Design review of a nanobody against a DUF5069 domain-containing protein

The target was a DUF5069 domain-containing protein from Verrucomicrobiota.

Target sequence: MRHLGSKGSWCRVEALVPRVQCWLQVALTEFLPGFNYKYMSEIIYPRSPRETMSGWVYLPRFVDKIRLHLAGKLPPDYQHNFTKGFDGSWLQAAGVTAEQMIEVVKNSVTDGQVADWVAKNIKKSDAEKTAFRDFVLKRGTEGGEITERLNMRKKESGLEHRNDITTFVDYIDADEKRI

Starting nanobody, numbered sequentially along the chain: DVQLVESGGGLVQAGGSLRVSCAASGRRIRRYIFGWFRQAPGKEREFVAAIRWFDGKTYYADSVKGRFTISRDSAKNTVYLQMNSLKPEDTAVYYCAALLSEQSDEVGDAEGYYYWGQGTQVTVSS

Modelled complex:
């Protein structure tokens, strides 16, 4: 798939200002020979697990993963764990099945529409959302098997030397180059 | 997003040796176990050997243990299968494939591998 189009009409547009970003990359290539086109076709990561939607930490990331899944563009390593791990933890905390949430996102165009559905249909207290937030943000610090699993993930990603990574949220952000 | 290209196949006499290579490219190579499978005409694809990239742990099918050695070269992002004491039964197309390191209990199961190369022919003449 990625071998077929050299450029098409595709630019990395959503993060900045679409037309300005696309024009700038084309201009740099023509006026600065040797500029690396790889920047224009980079993989789009789901948002950080630290982001919040409707009072739920992690939810923006899960929505992004659902969108990528529905488009057939979720990479295999993400697809393997799709709806498991933190995805599954959110589904359990919210009292929603994976199938229900996928359908909600499928029938939505914007984050606002997803956020509105969640606010209206998920009846969980602020205390319950805070408990989920604390669980997510501290995951990996529990010791034992959980911390050993974090350490193994760090080794798999070449991050074993990073002492600033003490949680799975830190690990995800580092592995995706946000930190 | 991993791409795998095999090379080094050919014709060799029984008792001889051959090394096949798998050049890996793409994202997050370190997160995979790289396996060799083989398929003879009319047979199912069969596990041969695998290596876990990040720590070098190796896995071998009983039929090749002691004769084949799998290794990797991190500088070249390449996996090697050194095949010694070759037998006519080793004649097959050899495929390189990639499995997530977290699926290490599925190393012998072709269905668990996400990425596959095009294969390289190994023919062992008697």
């Amino acid at each position: 798939m990625r071998h077929l189009g050299s450029k098409g009409s595709w630019c990395r547009v959503e993060a900045l200002v679409p037309r300005v970003q696309c024009w700038l990359q084309v201009a740099l290539t023509e006026f600065l020979p040797g500029f690396n086109y790889k920047y224009m076709s980079e993989i789009i990561y789901p948002r950080s697990p630290r982001e919040t939607m409707s009072g739920w930490v992690y939810l923006p990331r899960f929505v992004d993963k659902i969108r990528l899944h529905l488009a057939g563009k979720l990479p295999p390593d993400y697809q393997h764990n799709f709806t498991k791990g933190f995805d599954g933890s959110w589904l359990q905390a919210a009292g929603v099945t994976a199938e229900q949430m996928i359908e909600v996102v499928k029938n939505s165009v914007t984050d606002g529409q997803v956020a509105d559905w969640v606010a209206k249909n998920i009846k969980k207290s602020d205390a319950e959302k805070t408990a989920f937030r604390d669980f997510v943000l501290k995951r990996g610090t529990e010791g034992g098997e959980i911390t050993e699993r974090l350490n193994m993930r760090k080794k798999e990603s070449g991050l074993e030397h990073r002492n600033d990574i003490t949680t799975f949220v830190d690990y995800i952000d580092a592995d995706e180059k946000r930190i | 997003d991993v791409q795998l290209v095999e090379s080094g196949g050919g014709l060799v006499q029984a008792g001889g040796s051959l090394r096949v290579s798998c050049a890996a490219s793409g994202r997050r190579i370190r997160r995979y176990i790289f396996g060799w499978f083989r398929q003879a005409p009319g047979k199912e694809r069969e596990f041969v050997a695998a290596i876990r990239w990040f720590d070098g742990k190796t896995y071998y099918a009983d039929s090749v243990k002691g004769r084949f050695t799998i290794s990797r070269d991190s500088a070249k992002n390449t996996v090697y299968l050194q095949m010694n004491s070759l037998k006519p039964e080793d004649t097959a197309v050899y495929y390189c494939a990639a499995l997530l390191s977290e699926q290490s209990d599925e190393v012998g199961d072709a269905e668990g591998y996400y990425y596959w190369g095009q294969g390289t022919q190994v023919t062992v003449s008697s």

Every structure and binding outcome here was predicted by computation, and none was measured.

Trial 1. Incorporating R30M+Y115L was predicted to reduce affinity. In CDR1, R30 had formed a salt bridge with target E160 and a hydrogen bond to the target's K155 backbone, whereas methionine only grazed that region. In CDR3, Y115 had rested against target P76, but leucine made no lasting contact. Either loss could have mattered, and the starting sequence remained the working design.

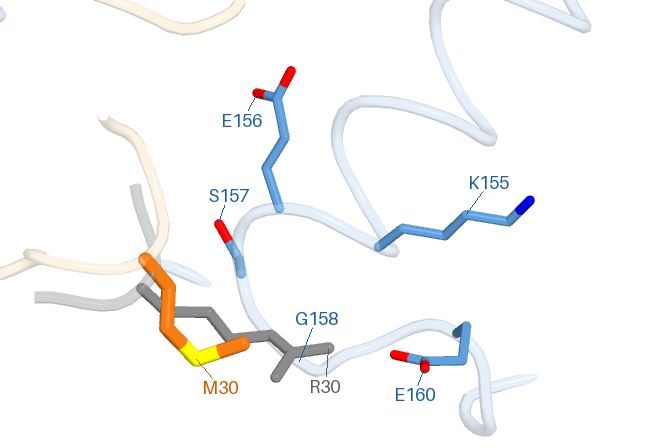
R30M beside target K155, E156 and E160, with the old side chain gray, the new one orange and target residues blue. Only one of the repeated predictions is pictured each time, with dashes for its possible hydrogen bonds; the text follows the consensus of the predictions, so the two can differ.

Trial 2. In the F54Y+E102H variant, the modelled interaction with the target was weakened. Tyrosine at CDR2 position 54 kept the contacts with target M152, K155 and E156. Histidine at CDR3 position 102 still touched target R153, but lost glutamate's salt bridge to it and hydrogen bond to target N81. The missing negative charge seemed the likelier cause, though neither substitution was tested alone.

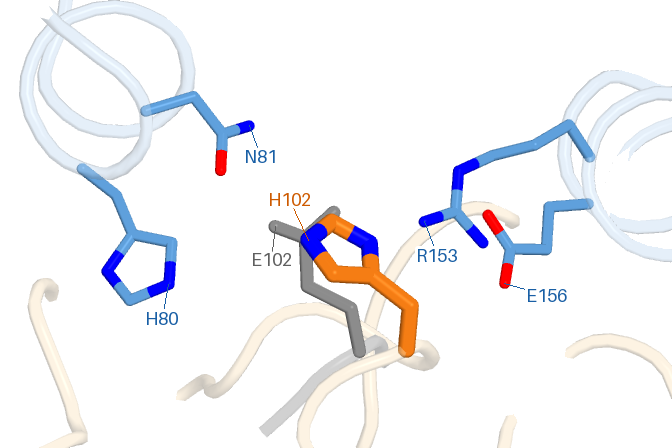
E102H with target H80, N81, R153 and E156.

Trial 3. F54V+E102Y was predicted to be detrimental to binding relative to the working design. V54 reached the same target residues as phenylalanine. Y102 lay against target H80 and R153 and hydrogen-bonded to N81 and the D77 backbone, but could not form the R153 salt bridge. Neutral contacts may have been a poor replacement for that charge pair, or the smaller valine may have fitted less well.

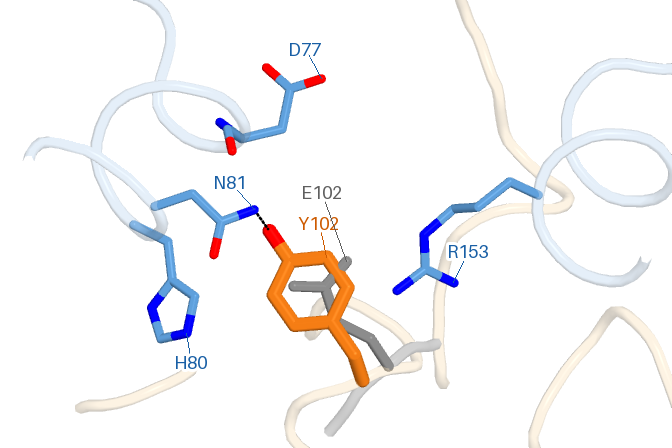
E102Y with target D77, H80, N81 and R153.

Trial 4. Given R27Q+R30N, binding was expected to be essentially unaltered. In CDR1, Q27 kept the contact with target I43, hydrogen-bonded to its backbone and also touched E42. N30 lost the salt bridge to target E160 and bonded to the target backbone at E156 instead of K155. That bridge thus appeared dispensable, unless gains elsewhere offset it. The working design stayed as it was.

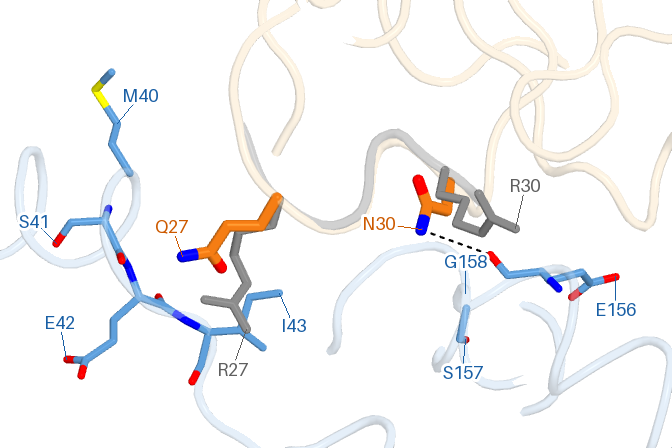
R27Q+R30N near target E42, I43 and E156, with the old binder laid onto the new pose.

Trial 5. The R31K+Y114W variant was predicted to be a stronger binder than the working design, and replaced it. In CDR1, R31 had paired with target D77 and D175. Lysine kept the D175 salt bridge and traded the other for hydrogen bonds to target S157 and Y171, suggesting that its compact charged tip suited this polar site. In CDR3, W114 lost tyrosine's hydrogen bond to target H80, but its broader ring covered Q79 as well as P76 and H80. Either substitution could have supplied the gain.

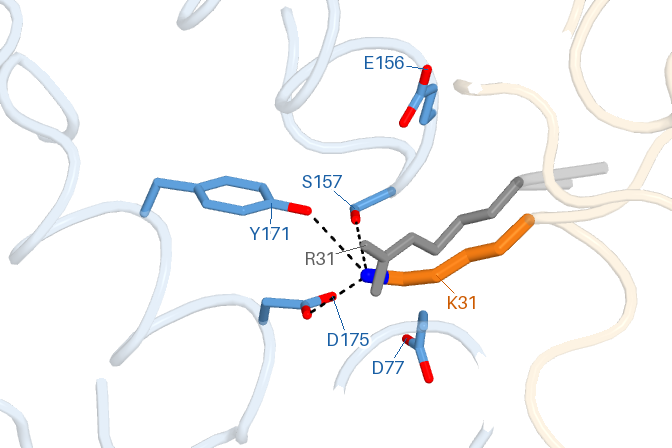
R31K among target D77, S157, Y171 and D175.

Trial 6. With G26R+R27L, predicted binding went up, and both substitutions were carried forward. Their own contacts did not explain this: R26 only brushed target P76, and L27 gave up the contact with target I43. The binder shifted, however, bringing its V2, R28 and K31 against target P76, I43 and D77, respectively. The benefit may have come indirectly, from reseating CDR1.

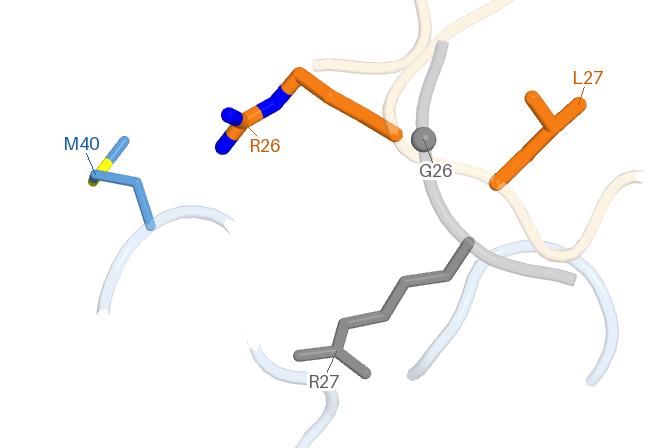
G26R+R27L near target M40, with the old binder laid onto the new pose.

Trial 7. Incorporating R28E+L100V was predicted to reduce affinity sharply. In CDR1, R28 had formed salt bridges with target D77 and D175 and hydrogen bonds with Y45 and Y78. Glutamate lost these and set a negative charge beside the same aspartates. In CDR3, the shorter V100 lost leucine's contacts with target D77 and H80, and the pose moved. Charge repulsion was a plausible cause, perhaps compounded by the lost packing.

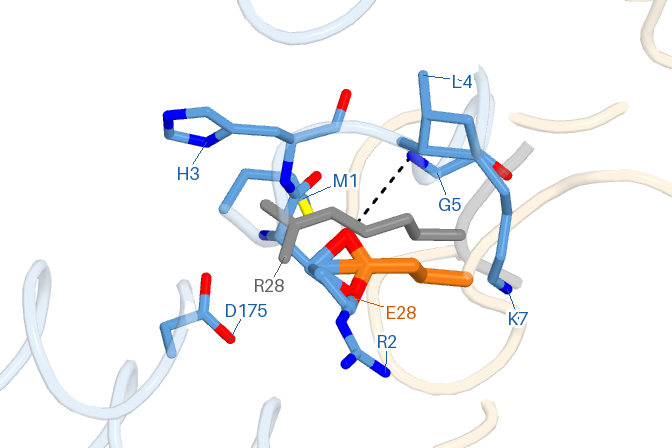
R28E with target D175 and N-terminal residues including R2 and K7.

Trial 8. In the K31R+W114Y variant, the computed interaction was weakened. This reversed trial 5 in the newer background. R31 formed salt bridges with target D77 and E156, but lost lysine's bonds to S157, Y171 and D175 and sat near the target's positive R153. Y114 touched target H80, as tryptophan had. The contacts pointed toward position 31, although the result supported only keeping K31 and W114 as a pair.

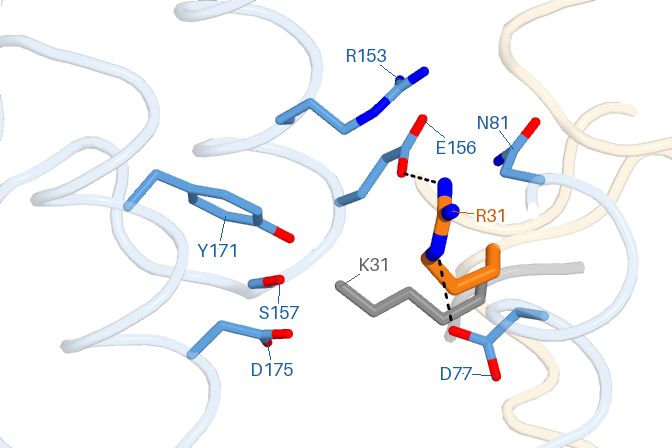
K31R among target D77, R153, E156, S157, Y171 and D175.

Trial 9. R30F+F54A was predicted to be highly detrimental to binding. The variant could not be placed reliably on the target, so its contacts were unknown. In the working design, R30 had hydrogen-bonded to the target backbone at K155 and E156, while F54 lay against those residues and M152. Removing a hydrogen-bonding side chain and a large ring together may have released this whole patch.

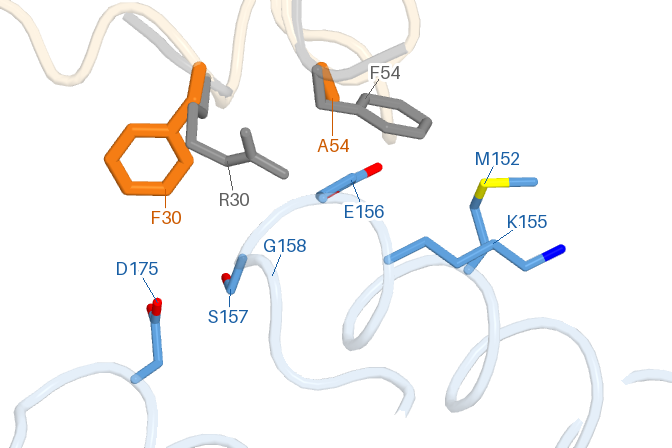
R30F+F54A laid onto the earlier design's pose, near target M152, K155 and E156.

Trial 10. Given F54G+W114V, binding was expected to be greatly diminished. Lacking a side chain, G54 lost target M152 and only skimmed K155 and E156. V114 no longer held tryptophan's contact with target H80. Both substitutions stripped away aromatic surface, suggesting that these separate patches needed bulky side chains, though their shares of the loss were unresolved.

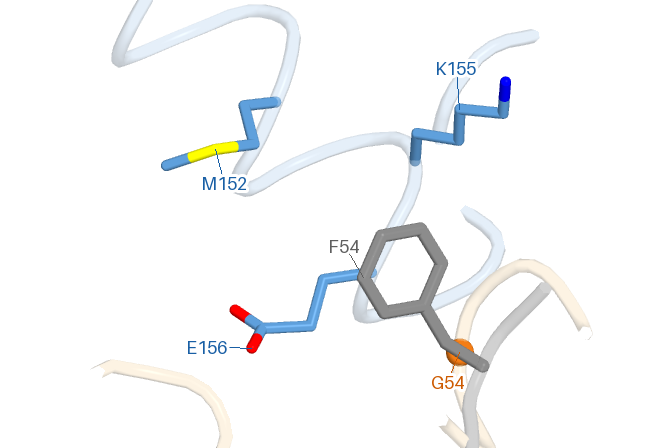
F54G opposite target M152, K155 and E156.

Trial 11. The E102D+Y115A variant was predicted to be a much weaker binder than the working design. D102 kept the salt bridge with target R153 but lost the hydrogen bond to N81, presumably through its shorter reach. A115 lost tyrosine's contacts with target P76 and H80. Preserving the charge at position 102 was therefore not enough to sustain this variant.

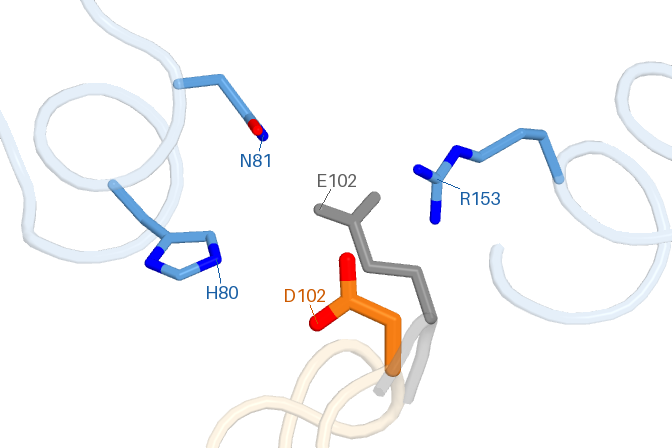
E102D with target H80, N81 and R153.

Trial 12. With F54L+Y115W, predicted binding went down. L54 still met target K155 and E156 but lost M152, while W115 kept target P76 but lost H80. The pose shifted, and binder R28 lost its hydrogen bonds to target Y45 and Y78. Shape seemed to matter as well as hydrophobicity, since even these conservative substitutions disturbed contacts elsewhere.

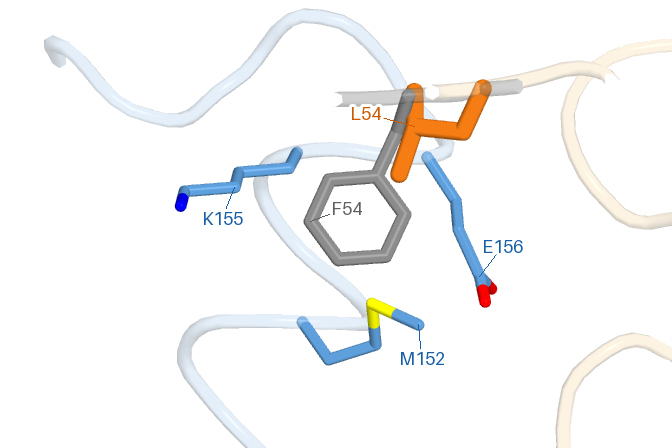
F54L opposite target M152, K155 and E156.

Trial 13. Incorporating R26L+R28E was predicted to reduce affinity severely. L26 lost only a glancing contact with target P76. E28 again forfeited arginine's salt bridges and hydrogen bonds, and it sat near the like charge of target D175 in a shifted pose. A large loss with a different partner substitution strengthened the case against an acid at position 28.

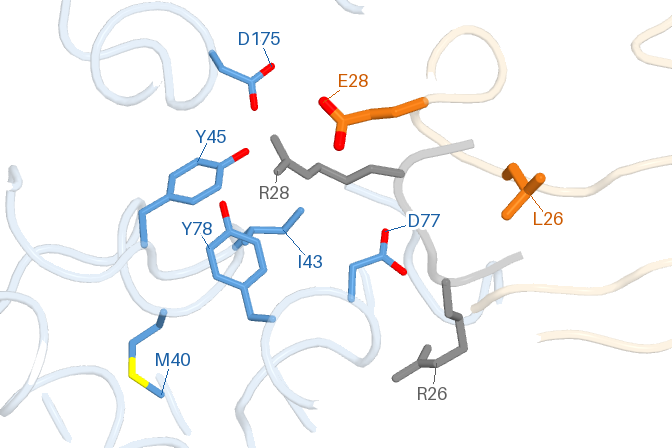
R26L+R28E with target I43, Y45, D77, Y78 and D175.

Trial 14. In the Y32F+L100R variant, the modelled interaction was strengthened, making it the working design. R100 retained leucine's contacts with target D77 and H80 and added a hydrogen bond to the D77 backbone and a salt bridge with target E156, despite lying near the target's R153. In CDR1, F32 gave up tyrosine's hydrogen bonds to target D77 and H80 and lay against P76 and D77. Arginine's long stem and charged tip offered a plausible explanation, but F32 may also have contributed.

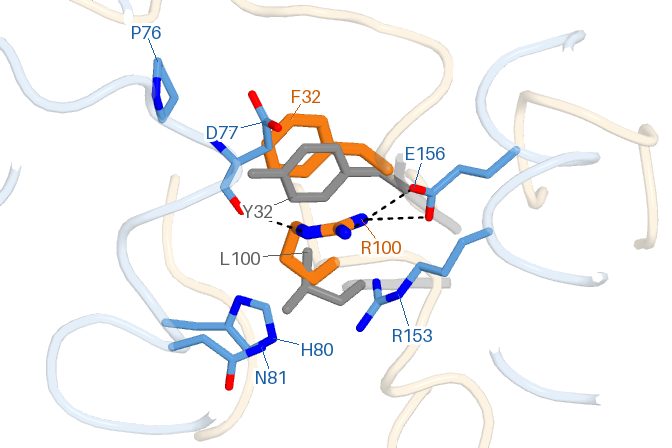
Y32F+L100R with target P76, D77, H80, R153 and E156.

Trial 15. R28Q+S101R was predicted to be strongly detrimental relative to the working design. Q28 replaced arginine's network with a faint contact to target D77. In CDR3, R101 lost serine's hydrogen bond to target E156 and bonded through its own backbone to target R153, and the pose shifted. A neutral residue at position 28 thus seemed inadequate too, although S101R may have shared the blame.

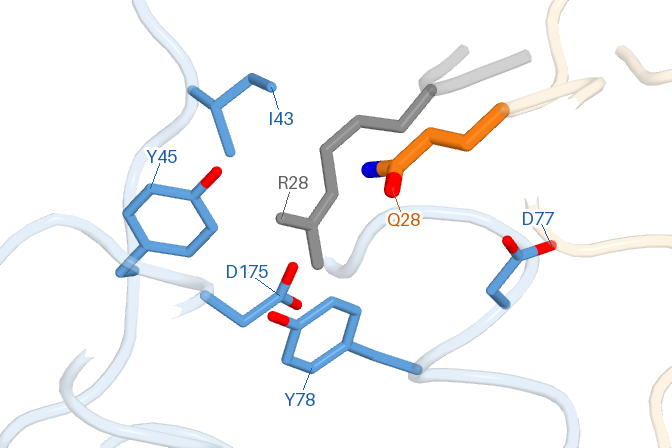
R28Q with target I43, Y45, D77, Y78 and D175.

The best design came from trial 14 and carried G26R+R27L+R31K+Y32F+L100R+Y114W. It was predicted to bind far better than the starting nanobody, with a confidently modelled interface.

Final sequence: DVQLVESGGGLVQAGGSLRVSCAASRLRIRKFIFGWFRQAPGKEREFVAAIRWFDGKTYYADSVKGRFTISRDSAKNTVYLQMNSLKPEDTAVYYCAALRSEQSDEVGDAEGYWYWGQGTQVTVSS

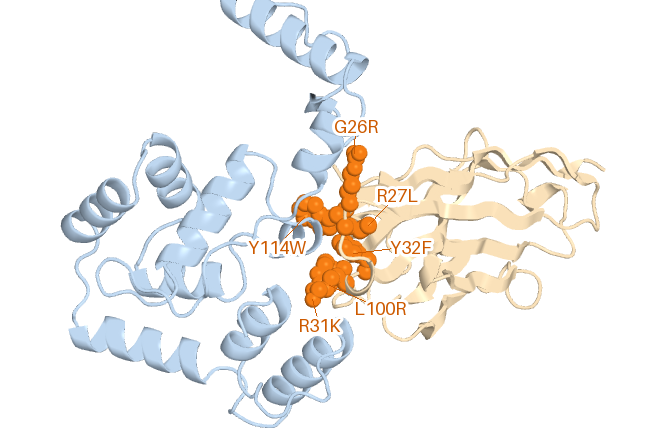
The whole final complex, with the target pale blue, the binder pale orange and side chains that differ from the start as orange spheres.

Because substitutions always came in pairs, the preferences of individual positions were inferred. Above all, the predictions favored positive side chains facing the target's acidic D77, E156 and D175. Binder R28 had the strongest support, bridging target D77 and D175 while hydrogen-bonding to Y45 and Y78. Lysine was favored at binder position 31, reaching target S157, Y171 and D175, and arginine at position 100, linking target D77 and E156. Position 102 favored the opposite charge, with glutamate long enough to engage both target R153 and N81.

Around these charges, the predictions favored aromatic binder residues: F54 against target M152, K155 and E156, F32 and Y115 against target P76, and W114 against target Q79 and H80. Binder position 27 was more tolerant, and position 30 accepted a polar replacement that still bonded to the target backbone. The predictions argued against removing or reversing the charge at binder position 28, shortening or neutralizing E102, and trading the rings at 54, 114 or 115 for small side chains.